# An antibody Fv against a cyanobacterial propeller protein

Our target was a two-component regulator propeller domain-containing protein from Cyanophyceae, and the sequence used may be just one domain of it. The site was a patch of strands and adjoining loops, and the binder was an antibody Fv.

Target sequence: MRSLLAINRDESEQVWVGTSQGLYIGNVDNWELIPELENRVITALVWDRNNSSLWVGTDRGLFCLLSQGNSWKINEFNIHNSGLGANRVTALTISTGEHKETKLWVGTPSGLSCYTY

Starting heavy and light chains: VH: QVHLVQSGSELKKPGASVKVSCKASGYTFTSSTIKWVRQAPGQGLEWMGWINAKNGKPAYAQGFTGRFVFSLDTSVDTAFLEISSLKTEDTGIYYCATEQKKRDSSGRLINIGLAVWGRGTLVTVSS VL: QSVLTQPPSASGTPGQSVNISCSGSSSMMRYINIYWYQQLPGTAPKLLIYRNKNRASGVPDRFSGSKSDTSASLAISGLRSEDEADYYCATFRVARNSWLFGGGTKLTVL

Here is the predicted structure of the unmutated complex.
């Protein structure tokens, strides 16, 4: 287990677990692997409350899990489809800008990037 | 003691609307989530989604995000399913259900599952 | 998408035993609890088994559940004519905050 994040969604607490073999979501009874992230080393998890999205840093890309009602839409970001400096993400955090914009700070071996949205 | 009482059968023509009710009793309505399940004739159980009785927020399974609306009237502890622009493929039995939880011998709160079901409302859509 | 697979039918004679299976990928089945529902003709589903093996209140001990990393099974011993029903396995999907049902098994008692 590399990282742990608990959130409340729809009056239900959910626990996200980042492991060396992928991302899991669960509760006291049931756990499930997020298939799109199978066999990826999960390095960072951060919850963006304002946009109801989970950012997931991995050894091979950055993922956004956007909460859509009863499910999650999953988007992958890498050096080929984004401004990401390297596919290995080592750190993530979120800050709020002066105009209330969300800033995602992404650490990679090639440096620190900031994305605004 | 916990009961979900559903409204009676409906016979409708394509293009009409229907509103099915599900009245709860025997527990605190606003502390629950009402689940909706459809069963077409001769078919299995199909998850439709739920509505949170505390805040009125619904969530719909894929395929039920258009013509299907969950709502509440907390003054009478009742959940509703409304289906607009009815189609013949909407024919089926519509169930409401709720989960129950209990504490085990170690004090953990465990999910019993969908332990309480309404008897179902048959909606028939026929020209 | 994840799926719980059940045989569409099963049969037995009064007094015999029958097993109804519920399978899925091992990556899913290892980490979930399975619930079983009985639906008698013309009625709403009734919870039989929760969390793999626990009988719901009022369910006779001739109904039992078991689970492995690849499948779950509902066993019915001492079959009776009133056991003729549809049987569904189910699990809760935390990521979708929703219940997933198997396709159902129609049990006939001959």
């Amino acid at each position: 287990m590399r990282s742990l994040l608990a959130i409340n969604r729809d009056e239900s607490e959910q626990v996200w677990v980042g492991t060396s073999q992928g991302l899991y979501i669960g509760n006291v009874d049931n756990w499930e692997l997020i298939p799109e992230l199978e066999n990826r080393v999960i390095t960072a998890l951060v919850w963006d409350r304002n946009n109801s999205s989970l950012w997931v840093g991995t050894d091979r890309g950055l993922f956004c899990l956007l909460s859509q009602g009863n499910s999650w839409k999953i988007n992958e970001f890498n050096i080929h489809n984004s401004g990401l400096g390297a596919n290995r993400v080592t750190a993530l955090t979120i800050s709020t800008g002066e105009h209330k914009e969300t800033k995602l700070w992404v650490g990679t071996p090639s440096g620190l990037s900031c994305y605004t949205y | 003691q916990v009961h979900l009482v559903q409204s009676g059968s409906e016979l409708k023509k394509p293009g009409a609307s229907v509103k099915v009710s599900c009245k709860a009793s025997g527990y605190t309505f606003t502390s629950s989530t009402i689940k909706w399940v459809r069963q077409a004739p001769g078919q299995g159980l199909e998850w439709m989604g739920w509505i949170n009785a505390k805040n009125g927020k619904p969530a719909y399974a894929q395929g039920f995000t258009g013509r299907f609306v969950f709502s509440l009237d907390t003054s009478v502890d009742t959940a509703f399913l409304e289906i607009s622009s009815l189609k013949t493929e909407d024919t089926g039995i519509y169930y409401c259900a709720t989960e129950q939880k209990k504490r085990d011998s170690s004090g953990r709160l465990i999910n019993i599952g969908l332990a309480v079901w309404g008897r179902g409302t048959l909606v028939t859509v026929s020209s | 998408q994840s799926v719980l697979t059940q045989p569409p039918s099963a049969s037995g004679t009064p007094g015999q035993s029958v097993n109804i299976s519920c399978s899925g990928s091992s990556s899913m089945m290892r980490y979930i609890n399975i619930y079983w529902y009985q639906q008698l003709p013309g009625t709403a589903p009734k919870l039989l088994i929760y969390r793999n093996k626990n009988r719901a209140s009022g369910v006779p001990d001739r109904f039992s559940g078991s689970k492995s990393d690849t499948s779950a099974s509902l066993a019915i011993s001492g079959l009776r004519s009133e056991d003729e029903a549809d049987y569904y396995c189910a699990t809760f999907r935390v990521a979708r905050n929703s219940w997933l049902f198997g396709g159902g098994t129609k049990l006939t008692v001959l």

Every structure and every change in binding here was predicted by computer, and none was measured at the bench. Residues are numbered sequentially along each chain, not by an antibody scheme.

In the starting model, the light chain lay along the target from Tyr24 to Glu32, with CDR-L3 also reaching Arg9, Gln14, Ser71 and Trp72. The heavy chain's CDR-H2 met target Asp10 and Asn70. Each candidate was made from, and compared with, the best design so far, which we'll call the reference.

## The light-chain loops on the strands

We began with threonine in place of light-chain Tyr31 in CDR-L1, plus tyrosine in place of Phe92 and leucine in place of Ser98 in CDR-L3. Predicted affinity fell sharply. In the reference, light-chain Tyr31 rested against target Tyr24 and Trp31 and shared a backbone hydrogen bond with the latter. The backbone of light-chain Phe92 bonded to target Asn30, while light-chain Ser98 had no consistent partner. The candidate could not be placed reliably on the target, and no single swap could be blamed.

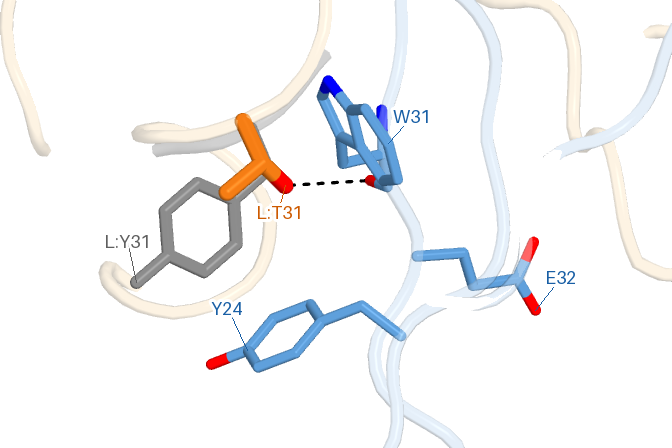
Threonine in place of light-chain Tyr31 near target Tyr24, Trp31 and Glu32, with the old side chain gray, the new one orange and the target's residues blue. In every panel, a dashed line is a polar contact in that particular model; the text follows the consensus of the predictions, so the two can differ.

Next came glutamine in place of light-chain Val94, in CDR-L3. This brought a large fall in predicted affinity. The valine had nestled against target Ile25, Gly26, Asn27 and Asn30, its backbone hydrogen-bonded to Gln14 and Glu32. No trustworthy arrangement emerged with glutamine, but a longer, polar side chain plausibly fitted badly where a compact, hydrophobic one had sat.

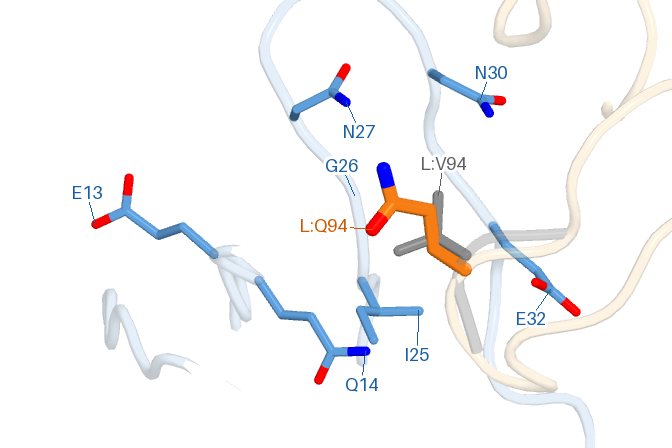
Glutamine in place of light-chain Val94, among target Gln14, Ile25, Gly26, Asn27, Asn30 and Glu32.

With arginine in place of light-chain Ala95, one position along, predicted affinity rose. The alanine had touched target Ile25 and Glu32 and made backbone hydrogen bonds to Arg9 and Trp72. The arginine instead lay against target Ile34 and bonded through its backbone to Glu32, while light-chain Val94 lost its bond to target Gln14. A long side chain with a positive tip probably suited this spot, where an isoleucine sat among acidic residues. This candidate became the reference.

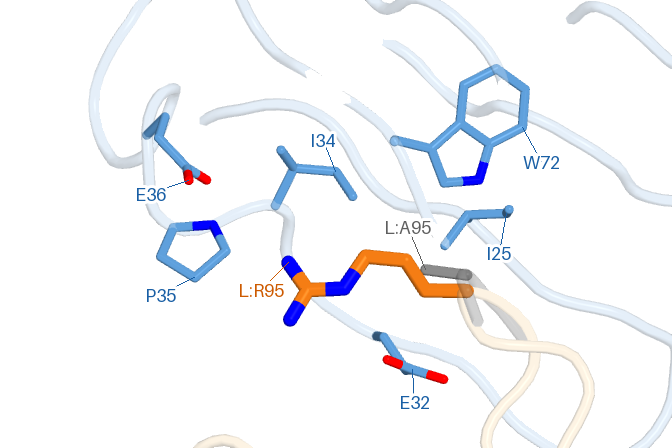
Arginine in place of light-chain Ala95, with target Ile25, Glu32, Ile34, Glu36 and Trp72.

The following candidate put leucine in place of light-chain Met28 in CDR-L1, with tyrosine in place of Arg96 and leucine in place of Asn97 in CDR-L3. Predicted affinity rose again. Light-chain Tyr96 settled against target Ser71, which the arginine had by then only grazed. Light-chain Leu97 leaned on target Arg9 and Gln14, where the asparagine had merely brushed Asp10, and light-chain Leu28 just reached target Glu32.

Nearby, light-chain Val94 re-engaged target Gln14 and light-chain Asn33 gained a hydrogen bond to target Asn30, though light-chain Arg95 lost its backbone bond. Closer packing along CDR-L3 was a likely explanation, but the three swaps shared the credit, and all were carried forward.

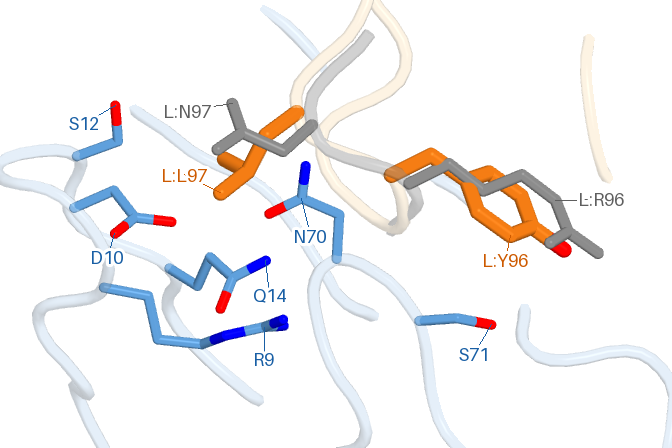
Leucine in place of light-chain Asn97 and tyrosine in place of Arg96, with target Arg9, Asp10, Gln14, Asn70 and Ser71.

## The heavy-chain loops and the light-chain tyrosines

On the heavy chain, one candidate combined aspartate in place of Ser31 and methionine in place of Ile34, in CDR-H1, with valine in place of Ile110, in CDR-H3. Predicted affinity held about level, and the reference stayed. Neither CDR-H1 position engaged the target steadily, before or after, and heavy-chain position 110 only skimmed target Asp29 with either side chain.

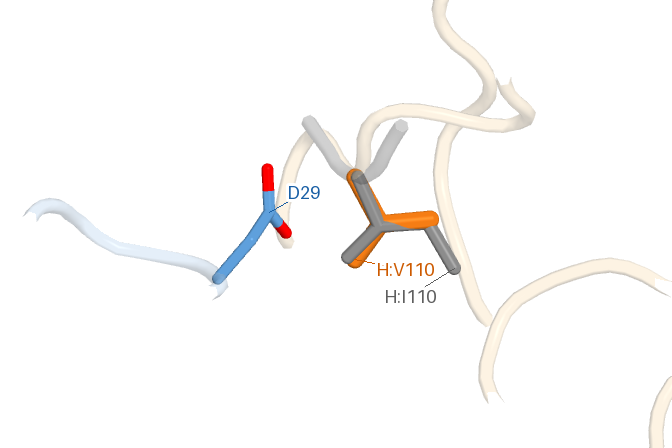
Valine in place of heavy-chain Ile110, beside target Asp29.

Back in CDR-L3, with histidine in place of light-chain Tyr96, predicted affinity fell. Tyrosine had pressed against target Ser71, whereas histidine made only glancing contact with Asn70 and Ser71, and light-chain Leu97 came away from target Gln14. The smaller, more polar ring seemed to support the loop's packing less well. A new salt bridge from heavy-chain Lys54 to target Glu11 and the return of light-chain Arg95's backbone bond did not compensate.

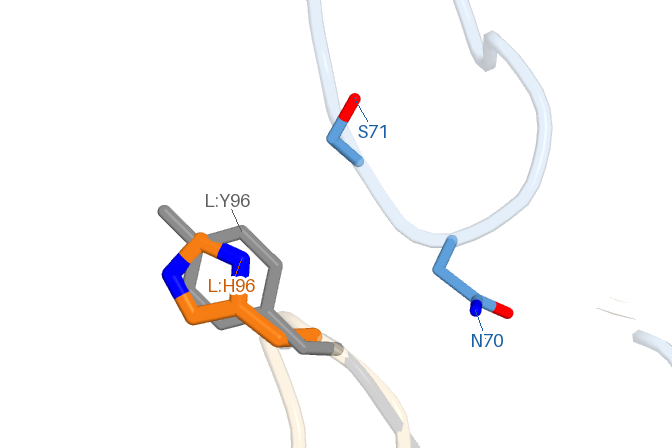
Histidine in place of light-chain Tyr96, near target Asn70 and Ser71.

Valine in place of heavy-chain Ile110 was then tried alone, and predicted affinity was essentially unchanged. Both branched side chains sat at the fringe of target Asp29, so one carbon fewer apparently mattered little. The swap was not adopted here.

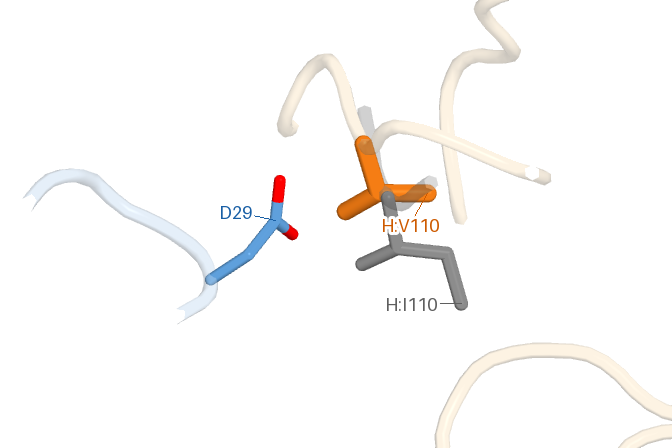
Target Asp29 and the swap to valine in place of heavy-chain Ile110.

What about asparagine in place of light-chain Tyr31? Predicted affinity stayed much the same. Asparagine gave up the contact with target Tyr24 but preserved both the packing and the backbone hydrogen bond with target Trp31. That suggested the aromatic ring was dispensable here, although the reference kept its tyrosine.

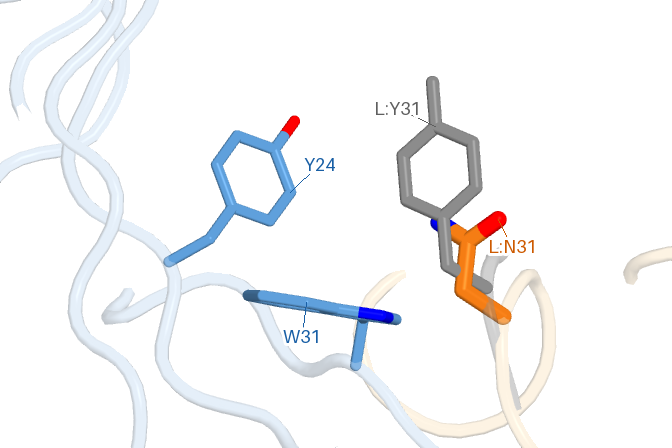
Asparagine in place of light-chain Tyr31, with target Tyr24 and Trp31.

In CDR-H3, leucine in place of heavy-chain Gln100 came together with methionine in place of Ile112. There was no real movement in predicted affinity, and neither was kept. Old and new side chains alike lacked any lasting contact with the target.

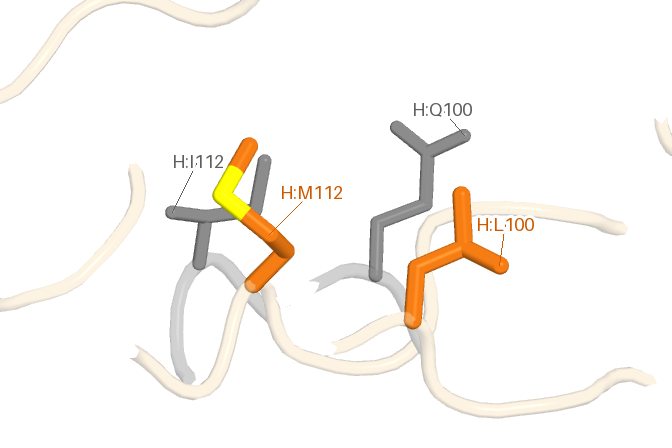
Leucine in place of heavy-chain Gln100 and methionine in place of Ile112, with no target residue near enough to draw.

## Around target Asp29, Asn30 and Trp31

Another candidate carried tyrosine in place of heavy-chain Asn55 in CDR-H2, valine in place of heavy-chain Ile110, and glutamine in place of light-chain Ile32 in CDR-L1. Its predicted affinity fell. The tyrosine traded a hydrogen bond to target Glu11 for simple packing, and the valine drifted off target Asp29. The glutamine kept isoleucine's contact with target Asn30 and added packing and a hydrogen bond at Trp31.

But notice that target Asn30 lost hydrogen bonds from light-chain Asn33, Thr91 and Phe92. Disturbing that network may have outweighed the new contacts, though the responsible swap was not isolated.

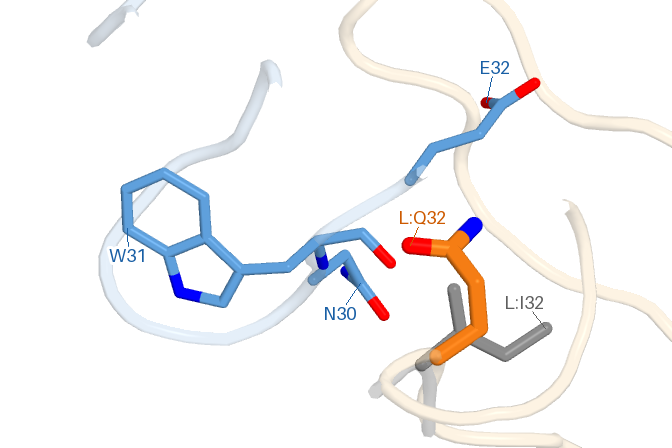
Glutamine in place of light-chain Ile32, alongside target Asn30, Trp31 and Glu32.

Then each light-chain loop took a swap: leucine in place of Ser27, tyrosine in place of Arg51 and serine in place of Thr91. The result was a fall in predicted affinity. Light-chain position 27 remained marginal, near target Leu33. The uncharged tyrosine could not reproduce arginine's salt bridge to target Asp29, and serine, despite its hydroxyl, did not keep threonine's hydrogen bond to target Asn30. Light-chain Ile32 and Val94 also lost some packing. Either missing polar contact could have contributed.

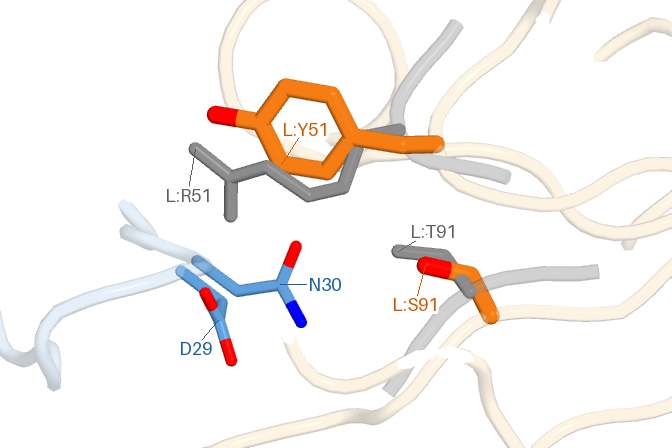
Tyrosine in place of light-chain Arg51 and serine in place of Thr91, with target Asp29 and Asn30.

With proline in place of light-chain Tyr31, predicted affinity fell. Like asparagine, proline lost target Tyr24 and retained the packing and backbone bond at Trp31, so its own contacts did not explain the difference. Its rigid ring may have shifted the neighboring CDR-L3, since light-chain Val94 parted from target Asn27 and light-chain Leu97 from target Gln14.

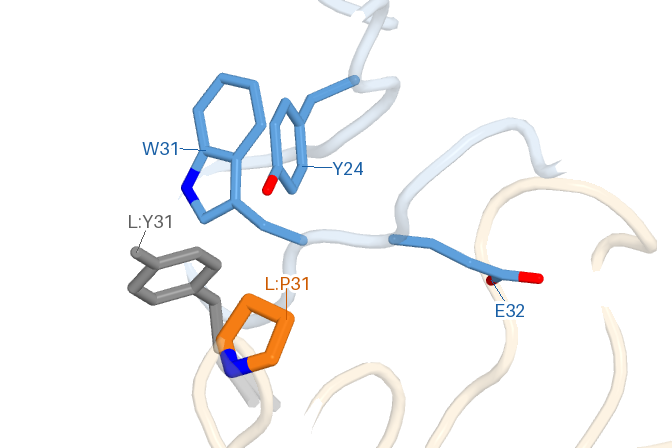
Proline in place of light-chain Tyr31, near target Tyr24, Trp31 and Glu32.

Familiar swaps were then combined: aspartate in place of heavy-chain Ser31, asparagine in place of light-chain Tyr31 and tyrosine in place of light-chain Phe92. Predicted affinity hardly moved, so the reference stood. The aspartate found no steady partner, and the backbone bonds to target Trp31 and Asn30 survived, although light-chain Val94 slipped off Asn30. With tyrosine tolerated at light-chain position 92, suspicion for the first candidate shifted toward its other two swaps, albeit on a different reference.

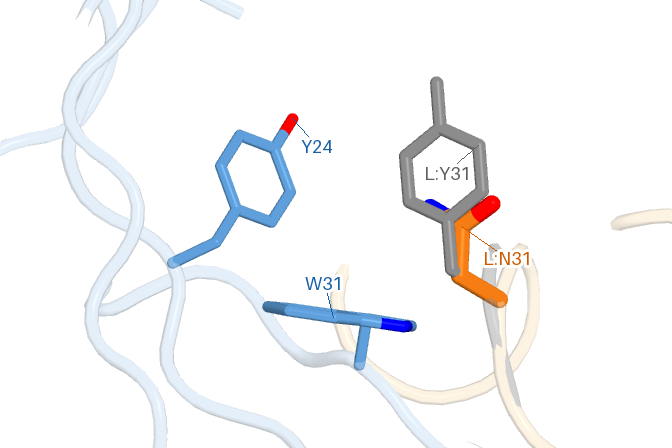
Target Tyr24 and Trp31 beside asparagine in place of light-chain Tyr31.

## The target's acidic residues

Valine in place of heavy-chain Ile110 was next paired with threonine in place of light-chain Asn52, in CDR-L2. Predicted affinity rose, and both swaps entered the reference. Their direct contacts offered no explanation: the valine still only grazed target Asp29, and light-chain position 52 had no stable partner either way. Elsewhere, heavy-chain Lys54 gained a salt bridge to target Glu11 and light-chain Leu97 reached target Asn70, while light-chain Asn33 and Val94 each gave up a contact with target Asn30. Because valine alone had been neutral, the threonine or the pairing probably acted indirectly.

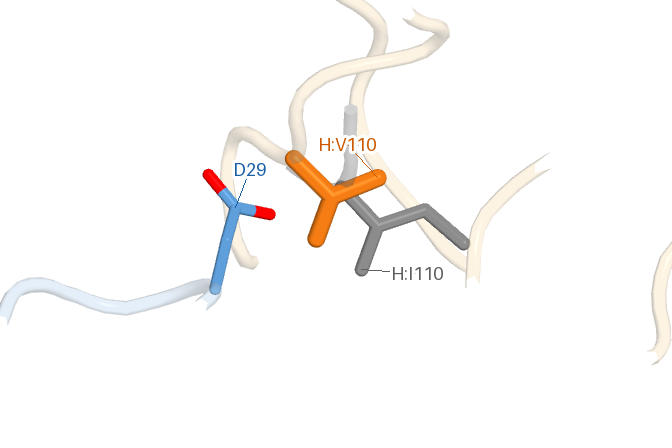
Valine in place of heavy-chain Ile110, shown with target Asp29.

From there came arginine in place of heavy-chain Lys57 in CDR-H2, asparagine in place of light-chain Tyr31, and aspartate in place of light-chain Arg93 in CDR-L3. Predicted affinity fell steeply, and the model found no dependable way to seat the antibody. In the reference, heavy-chain Lys57 had formed a salt bridge with target Asp10, and light-chain Arg93 another with target Glu32. The asparagine had been tolerated before and the new arginine preserved a positive charge, so the leading suspect, though untested alone, was aspartate facing a glutamate.

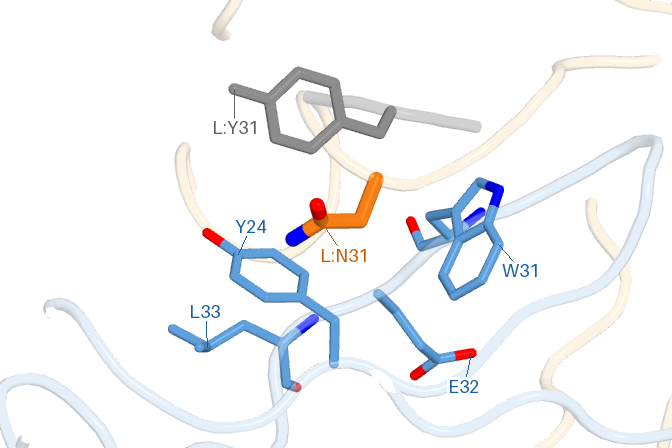
Asparagine in place of light-chain Tyr31, laid onto the earlier design's pose, with target Tyr24, Trp31, Glu32 and Leu33.

## The whole interface

The best design overall was the candidate that added heavy-chain Val110 and light-chain Thr52 to the light-chain Leu28, Arg95, Tyr96 and Leu97 already kept. Its predicted affinity had risen far above the start, and its interface was modelled with confidence.

Final heavy and light chains: VH: QVHLVQSGSELKKPGASVKVSCKASGYTFTSSTIKWVRQAPGQGLEWMGWINAKNGKPAYAQGFTGRFVFSLDTSVDTAFLEISSLKTEDTGIYYCATEQKKRDSSGRLVNIGLAVWGRGTLVTVSS VL: QSVLTQPPSASGTPGQSVNISCSGSSSLMRYINIYWYQQLPGTAPKLLIYRTKNRASGVPDRFSGSKSDTSASLAISGLRSEDEADYYCATFRVRYLSWLFGGGTKLTVL

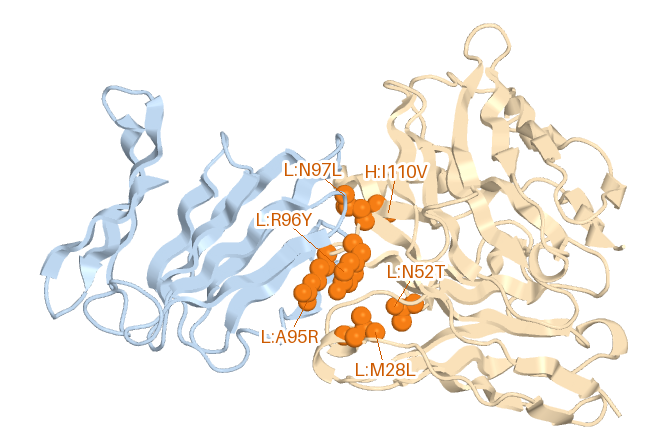
The whole final complex, with the target pale blue, the binder pale orange and side chains that differ from the start as orange spheres.

So what did this target want? The predictions favored positive side chains facing its acidic ones. In the final model, heavy-chain Lys54 and Lys57 paired with target Glu11 and Asp10, and light-chain Arg51, Arg93 and Arg95 with target Asp29, Glu32 and Glu36.

They also favored a closely packed light-chain CDR-L3, with compact valine at 94, long arginine at 95, tyrosine over histidine at 96 and, as part of a group of swaps, leucine at 97. Light-chain Asn33, Thr91 and Phe92 supplied hydrogen bonds to target Asn30, and either tyrosine or asparagine at light-chain position 31 served against target Trp31.

On the light chain, the predictions argued against glutamine at 94 and proline at 31. Less certainly, because those swaps came in groups, they also disfavored removing or reversing the charges at 51 and 93 and loosening the hydrogen-bond network around target Asn30.